Q: This site on Zymobacter ZapA, a cell division protein, is a helical surface where hydrophobic side chains lie among charged and polar ones. How does a nanobody cover the first kind while satisfying the second?

The target is: MSDSPTTTNITLLGHTYTISCRPGEEGALLRSARYLDNALEGIKSRIKTHDNEKIALMAALNITHELLDCLSTLKDQKHQVEGMISRLEGALARVDRQLSPKE

The starting nanobody is: QVQLVESGGGLVQPGGSLRLSCAASGFNINGFRMSWVRQAPGEGFEWVSSILFVGLTKDGDSAKGRFTTSRDDAKNTLYLQMSNLQPEDTGVYYCATRFPGIDSKPFESWGQGTQVTVSS

Predicted complex (target, then binder):
């Protein structure tokens, strides 16, 4: 039996949805749904509207903004790690010269 | 009834430490970016740090290496651990959240602020 899709149930704005996913992805999907539902419910409580489409669009915009900021931060962190690797490689080269006999 | 209430400010000597708290009610903070912002006397607002809703932190220049931002989702509370405080860190510290609005101004919530004073 090959890896068949599985399903899991998520709750968004009080409604339950059955979502298909790969086996083993259920936990990540549930975490995603929890974050999304927190954003949806938070927006709903603030703008006091019954328009779920507007609530969903506002949540999607906020999440998209957060995603792009995360991507920018990861890019900056990658550059920092690359710099640390370069400094370590330099230090190792200095130690190697000190340990290599050259008379 | 969205409320943000800061606490933990006070008077400390240079080199000292403080932990600020921001208790949130009316929404769950783990769905939103939360930020610390400060204002020194007679100056504009300065962004200190943020924690993104997934838990990743971003630090402003003033916070790097000295301040740690964290949150406790069970208590719905944001924290700022400040260390090696200097007189330049004196000011009112606010926690804030903001998200864009459709057809209206962005929704924005700020606390009342907590005073941090660093002097001998």

A: None of these binders has been made or tested; all structures and binding effects are predictions. Initially, CDR3 covers ZapA's I43, I47, L57 and M58, CDR2 meets its Y35, I63 and C70, and CDR1 reaches its N38, E66 and D69.

Q: The first step is G31L, at a CDR1 glycine that grazes ZapA's Y35, N38, A39 and N62. Does it improve binding?

A: No, a regression is predicted. No reliable pose emerges; perhaps leucine lacks room.

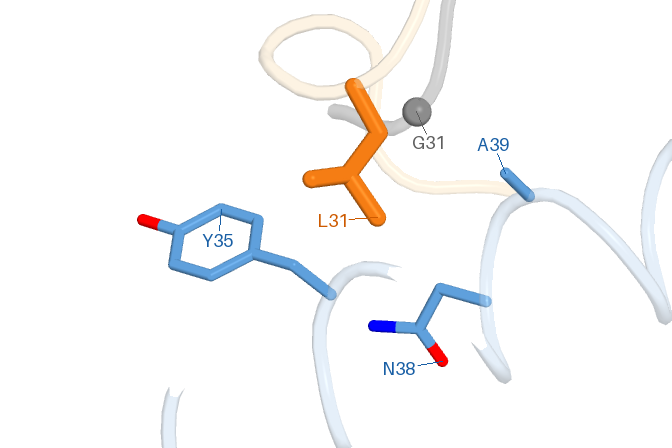
G31L near ZapA's Y35, N38 and A39, with the old residue gray, the new orange and the target blue. The close-ups each come from a single predicted structure, whose polar contacts are dashed; the text goes by what most predictions agree on, which may be fewer bonds.

Q: R33K replaces the CDR1 arginine that forms salt bridges with ZapA's E66 and D69. Tighter or looser?

A: Looser, by prediction, and its placement is uncertain. Positive charge alone apparently cannot replace arginine.

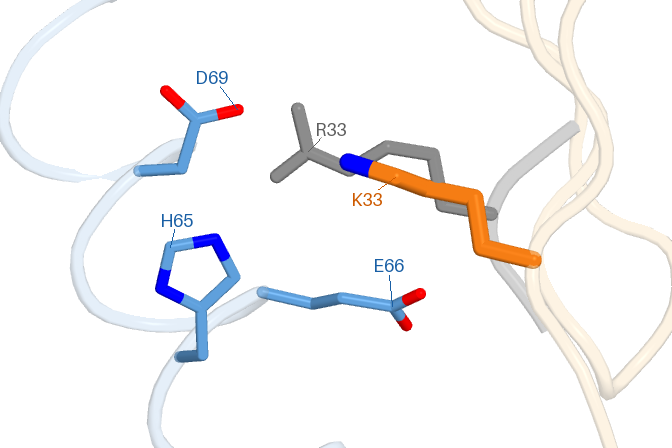
R33K beside ZapA's H65, E66 and D69.

Q: L52R, F53H and F107T come together. In CDR2, L52 touches ZapA's C70, and F53 its Y35, I63 and E66; CDR3's F107 touches its I47 and M58. If built, would this beat the incumbent, our best design so far?

A: Probably not; it is expected to fall short, with no settled pose. Losing hydrophobic surface may hurt, but no single substitution can be blamed.

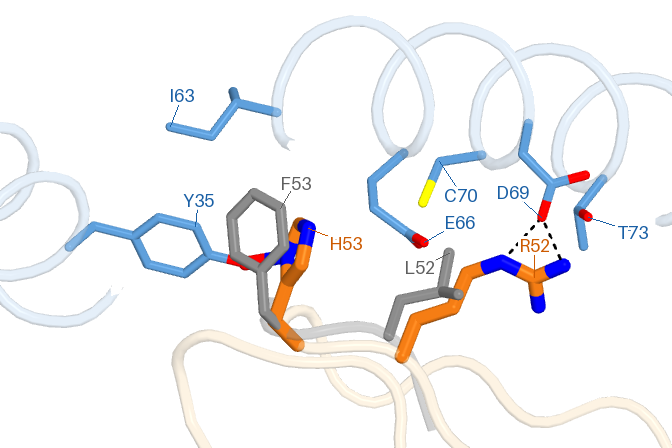
F53H and L52R near ZapA's Y35, I63, E66 and C70.

Q: L52F changes only that leucine on ZapA's C70. Is binding increased, decreased or unchanged?

A: Predicted binding is increased, making this the incumbent. F52 spans ZapA's E66, D69, C70 and T73, while binder T57 and K58 gain contacts with its Q77 and T73, respectively. The broad ring probably covers the helix better.

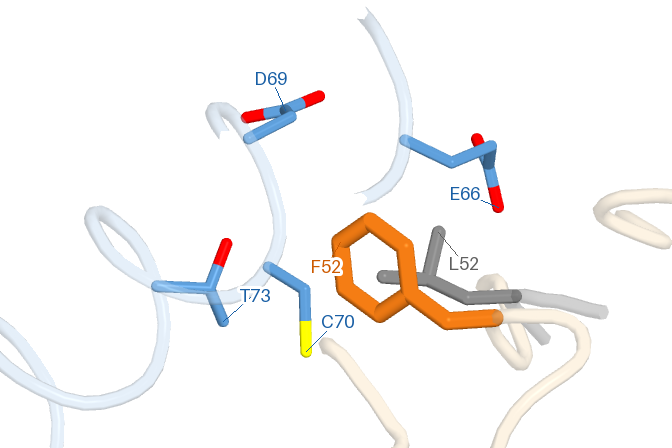
L52F against ZapA's E66, D69, C70 and T73.

Q: R33T replaces the salt-bridging arginine, and P100Y a CDR3 proline on ZapA's H65. Does the pair damage binding?

A: It doesn't; modelled binding improves, and both carry forward. T33 hydrogen-bonds to ZapA's E66. Y100 rests on its N62 and H65, with a backbone hydrogen bond to N62. These contacts may offset the lost salt bridges, though neither substitution is isolated.

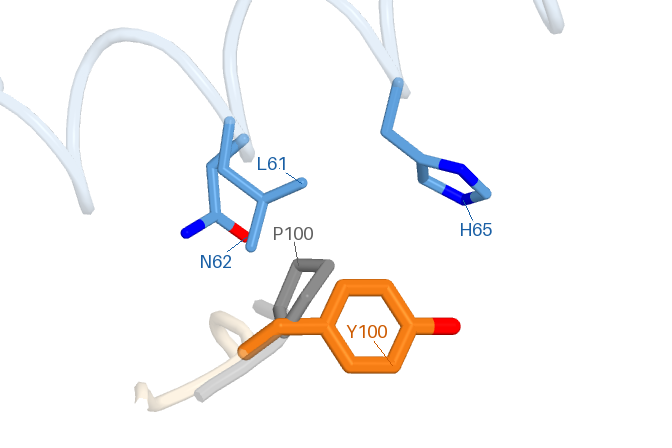
P100Y beside ZapA's L61, N62 and H65.

Q: Next are G31D, F53V and T57S. G31 skims ZapA's Y35, N38 and A39, F53 contacts its Y35, I63 and E66, and CDR2's T57 backbone bonds to its Q77. Is affinity gained or lost?

A: Predicted affinity falls sharply, and no dependable pose remains. Crowding at binder position 31 or lost packing at 53 could contribute.

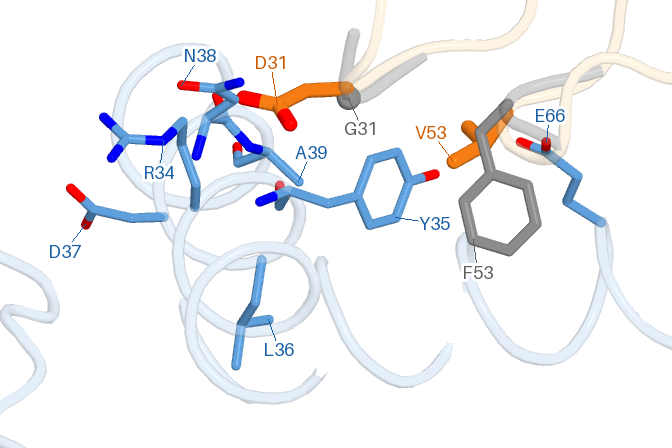
F53V and G31D laid onto the earlier design's pose, near ZapA's Y35, N38, A39 and E66.

Q: Consider F52Y, L56I and I102T. F52 lies along ZapA's helix around C70, CDR2's L56 touches its C70, T73 and L74, and CDR3's I102 its L57 and M58. An improvement?

A: No, a large predicted regression. Y52 adds hydrogen bonds to ZapA's D69 and T73, but I56 leaves its T73, T102 leaves its L57, and binder F99 and F107 lose its M58. The new bonds seemingly cannot repay the lost packing.

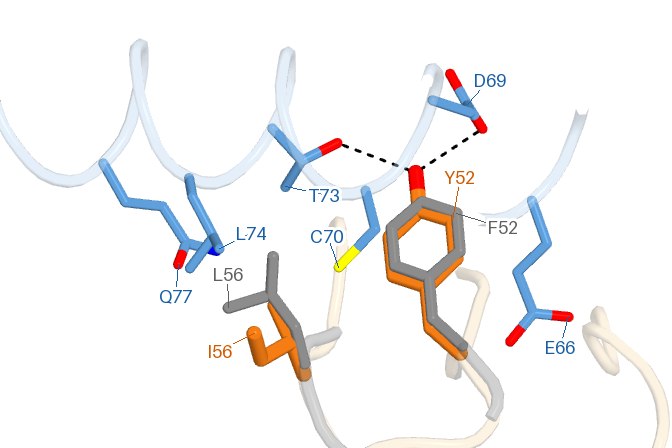
F52Y and L56I beside ZapA's D69, C70, T73 and L74.

Q: F53M replaces the ring on ZapA's Y35, I63 and E66. Tighter or looser than the incumbent?

A: Much looser, as modelled. M53 keeps only ZapA's Y35, and backbone bonds to its E66 and Q77 disappear. In this setting, CDR2 seems less well seated.

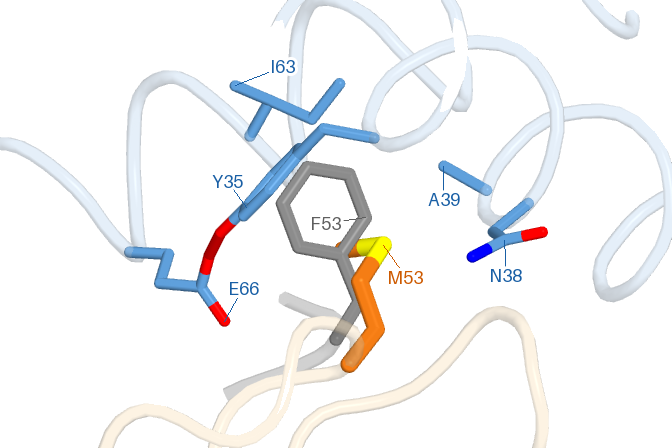
F53M near ZapA's Y35, I63 and E66, with the old binder laid onto the new pose.

Q: F107E puts a carboxylate where the ring meets ZapA's I47 and M58. Would it beat the incumbent?

A: Probably not; predicted binding is weaker. E107 finds no lasting contact, plausibly because charge suits this nonpolar patch poorly.

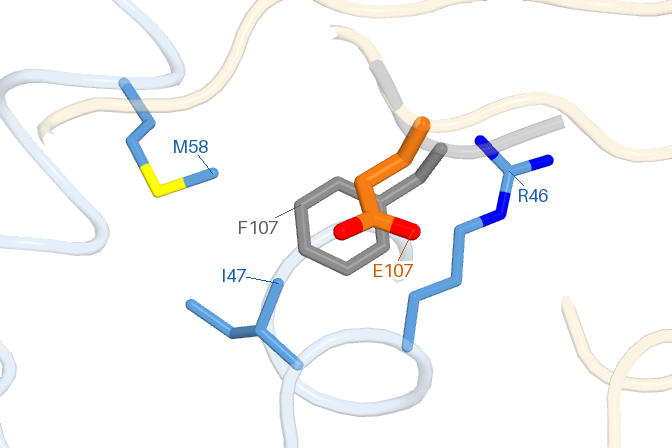
F107E near ZapA's R46, I47 and M58.

Q: G101V enlarges a CDR3 glycine that brushes ZapA's M58. How would you classify its effect on binding?

A: Decreased, by prediction. V101 gains ZapA's N62 and H65, but binder F99 loses the target's I43 and M58, and Y100 loses its backbone bond. Glycine may permit a better loop shape.

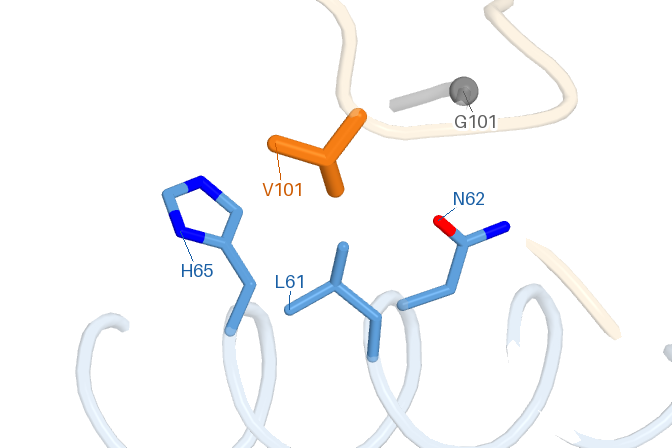
G101V near ZapA's L61, N62 and H65, with the old binder laid onto the new pose.

Q: S109N changes a CDR3 serine hydrogen-bonded to ZapA's R46. Does binding suffer?

A: It doesn't; computed binding improves, giving a new incumbent. N109 keeps the bond, and binder F107 now also leans on R46, which may explain the gain.

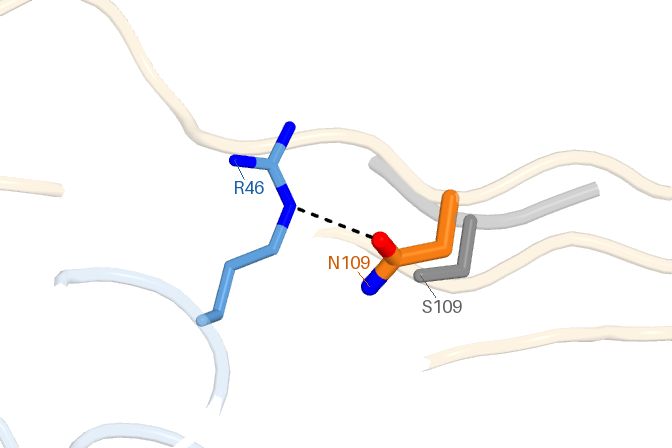
S109N beside ZapA's R46.

Q: F52G removes the ring over ZapA's C70, and F99N replaces a CDR3 ring on its I43, R46 and M58. Does the variant gain or lose affinity?

A: It is predicted to lose heavily. The binder shifts, G52 scarcely reaches ZapA's E66, and N99 hydrogen-bonds to its N62. That is probably poor compensation for both rings.

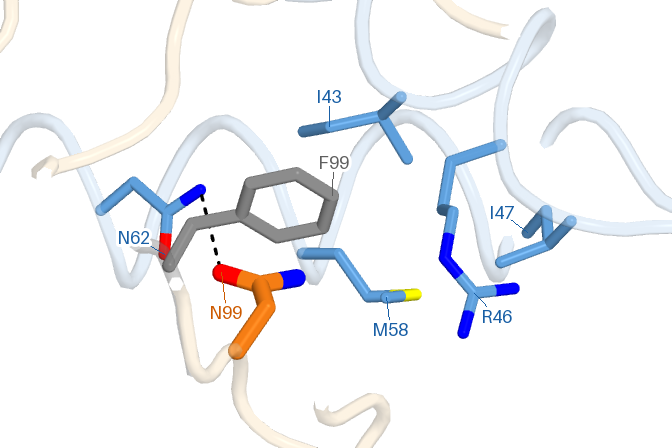
F99N among ZapA's I43, R46, I47, M58 and N62.

Q: F107Q puts a neutral amide where the ring touches ZapA's R46, I47 and M58. Is that an improvement?

A: No, a large computed regression. Like glutamate, glutamine holds no steady contact, suggesting that the missing nonpolar surface matters even without a charge.

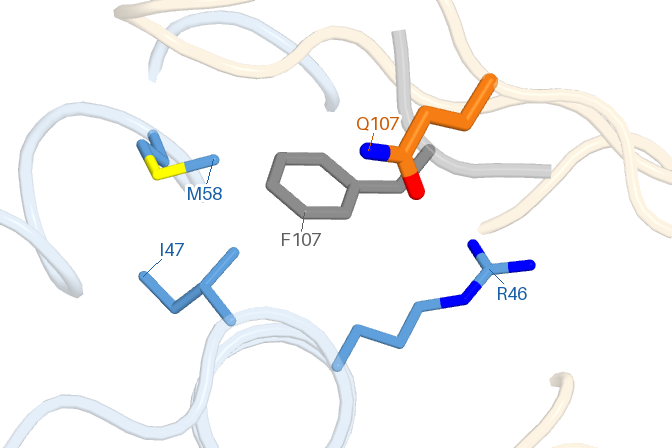
F107Q near ZapA's R46, I47 and M58.

Q: Now T33R, F53M and N109I. T33 bonds to ZapA's E66, F53 contacts its Y35, I63 and E66, and N109 bonds to its R46. Tighter or looser?

A: Tighter, by prediction, so all three join the incumbent. R33 regains salt bridges with ZapA's E66 and D69, and I109 lies against its R46. M53, harmful alone earlier, now keeps the ring's contacts and the backbone bond to ZapA's E66. The restored arginine might steady it, but the credit cannot be divided.

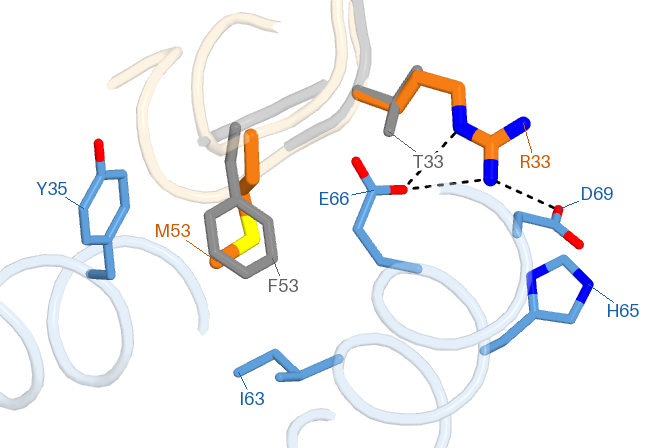
F53M and T33R beside ZapA's Y35, I63, E66 and D69.

Q: Take F32I, R33N and F99Q. CDR1's F32 covers ZapA's A39, G42 and I43, R33 pairs with its acids, and F99 touches its I43, R46, I47 and M58. Would this beat the incumbent?

A: Probably not; it is expected to fall far short. I32 has no stable contact, N33 hydrogen-bonds to ZapA's E66, and Q99 bonds to its R46 and touches its N62. Lost hydrophobic cover and salt bridges are plausible causes.

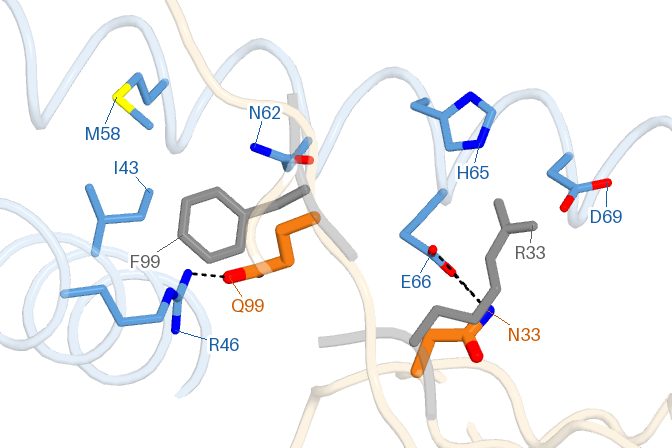
F99Q and R33N near ZapA's R46, N62, E66 and D69.

Q: G31V enlarges the glycine beside ZapA's Y35, N38 and A39, while F107L replaces the ring on its R46, I47 and M58. Is binding increased, decreased or unchanged?

A: Greatly decreased, as modelled. V31 meets ZapA's N38 and A39, but L107 misses its M58, and binder M53 loses its I63. Crowding, shorter reach or both may be responsible.

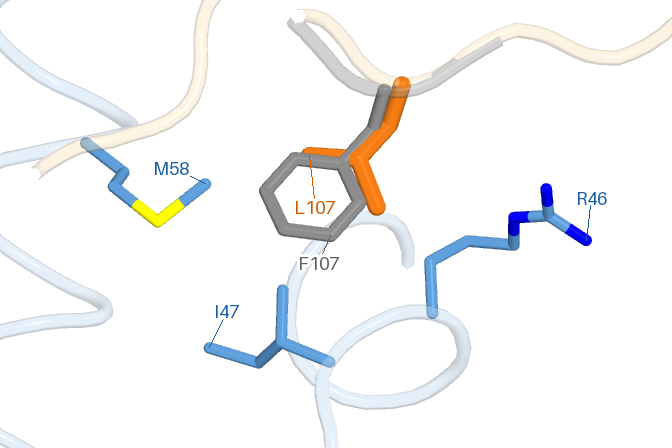
F107L beside ZapA's R46, I47 and M58.

Q: Which design is best overall?

A: The one carrying L52F, F53M, P100Y and S109I, with R33 restored. It is predicted to bind far better than the start, with a confidently modelled interface.

Its sequence is: QVQLVESGGGLVQPGGSLRLSCAASGFNINGFRMSWVRQAPGEGFEWVSSIFMVGLTKDGDSAKGRFTTSRDDAKNTLYLQMSNLQPEDTGVYYCATRFYGIDSKPFEIWGQGTQVTVSS

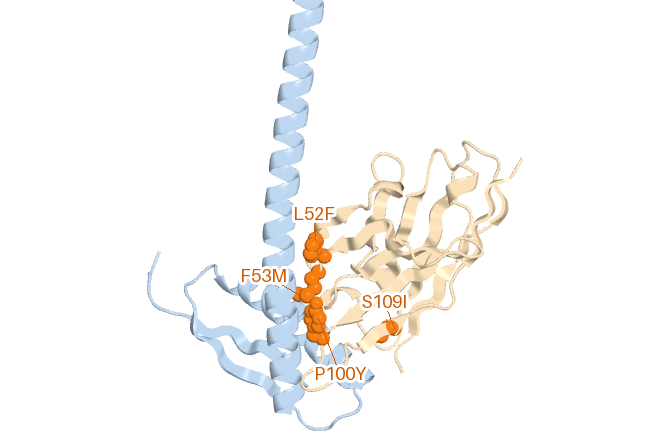
The whole complex, with ZapA pale blue, the binder pale orange and side chains that differ from the start as orange spheres.

Q: What does this target want from a binder?

A: The predictions favor broad hydrophobic cover: binder F32, F99, I102 and F107 over the patch formed by ZapA's I43, I47, L57 and M58, and binder F52 and L56 along its helix around C70. Single substitutions support the rings at 52 and 107; evidence for the others comes from combinations.

Around that core, they favor binder R33 facing ZapA's E66 and D69, though threonine serves in one combination, and binder Y100 against its N62 and H65. Binder position 109 can meet ZapA's R46 with asparagine or, in combination, isoleucine. Position 53 should reach the target's Y35, I63 and E66, which methionine manages only in some settings.

They disfavor enlarging binder G31 or G101, putting lysine at 33, and trading core packing for polar side chains, even ones that add hydrogen bonds.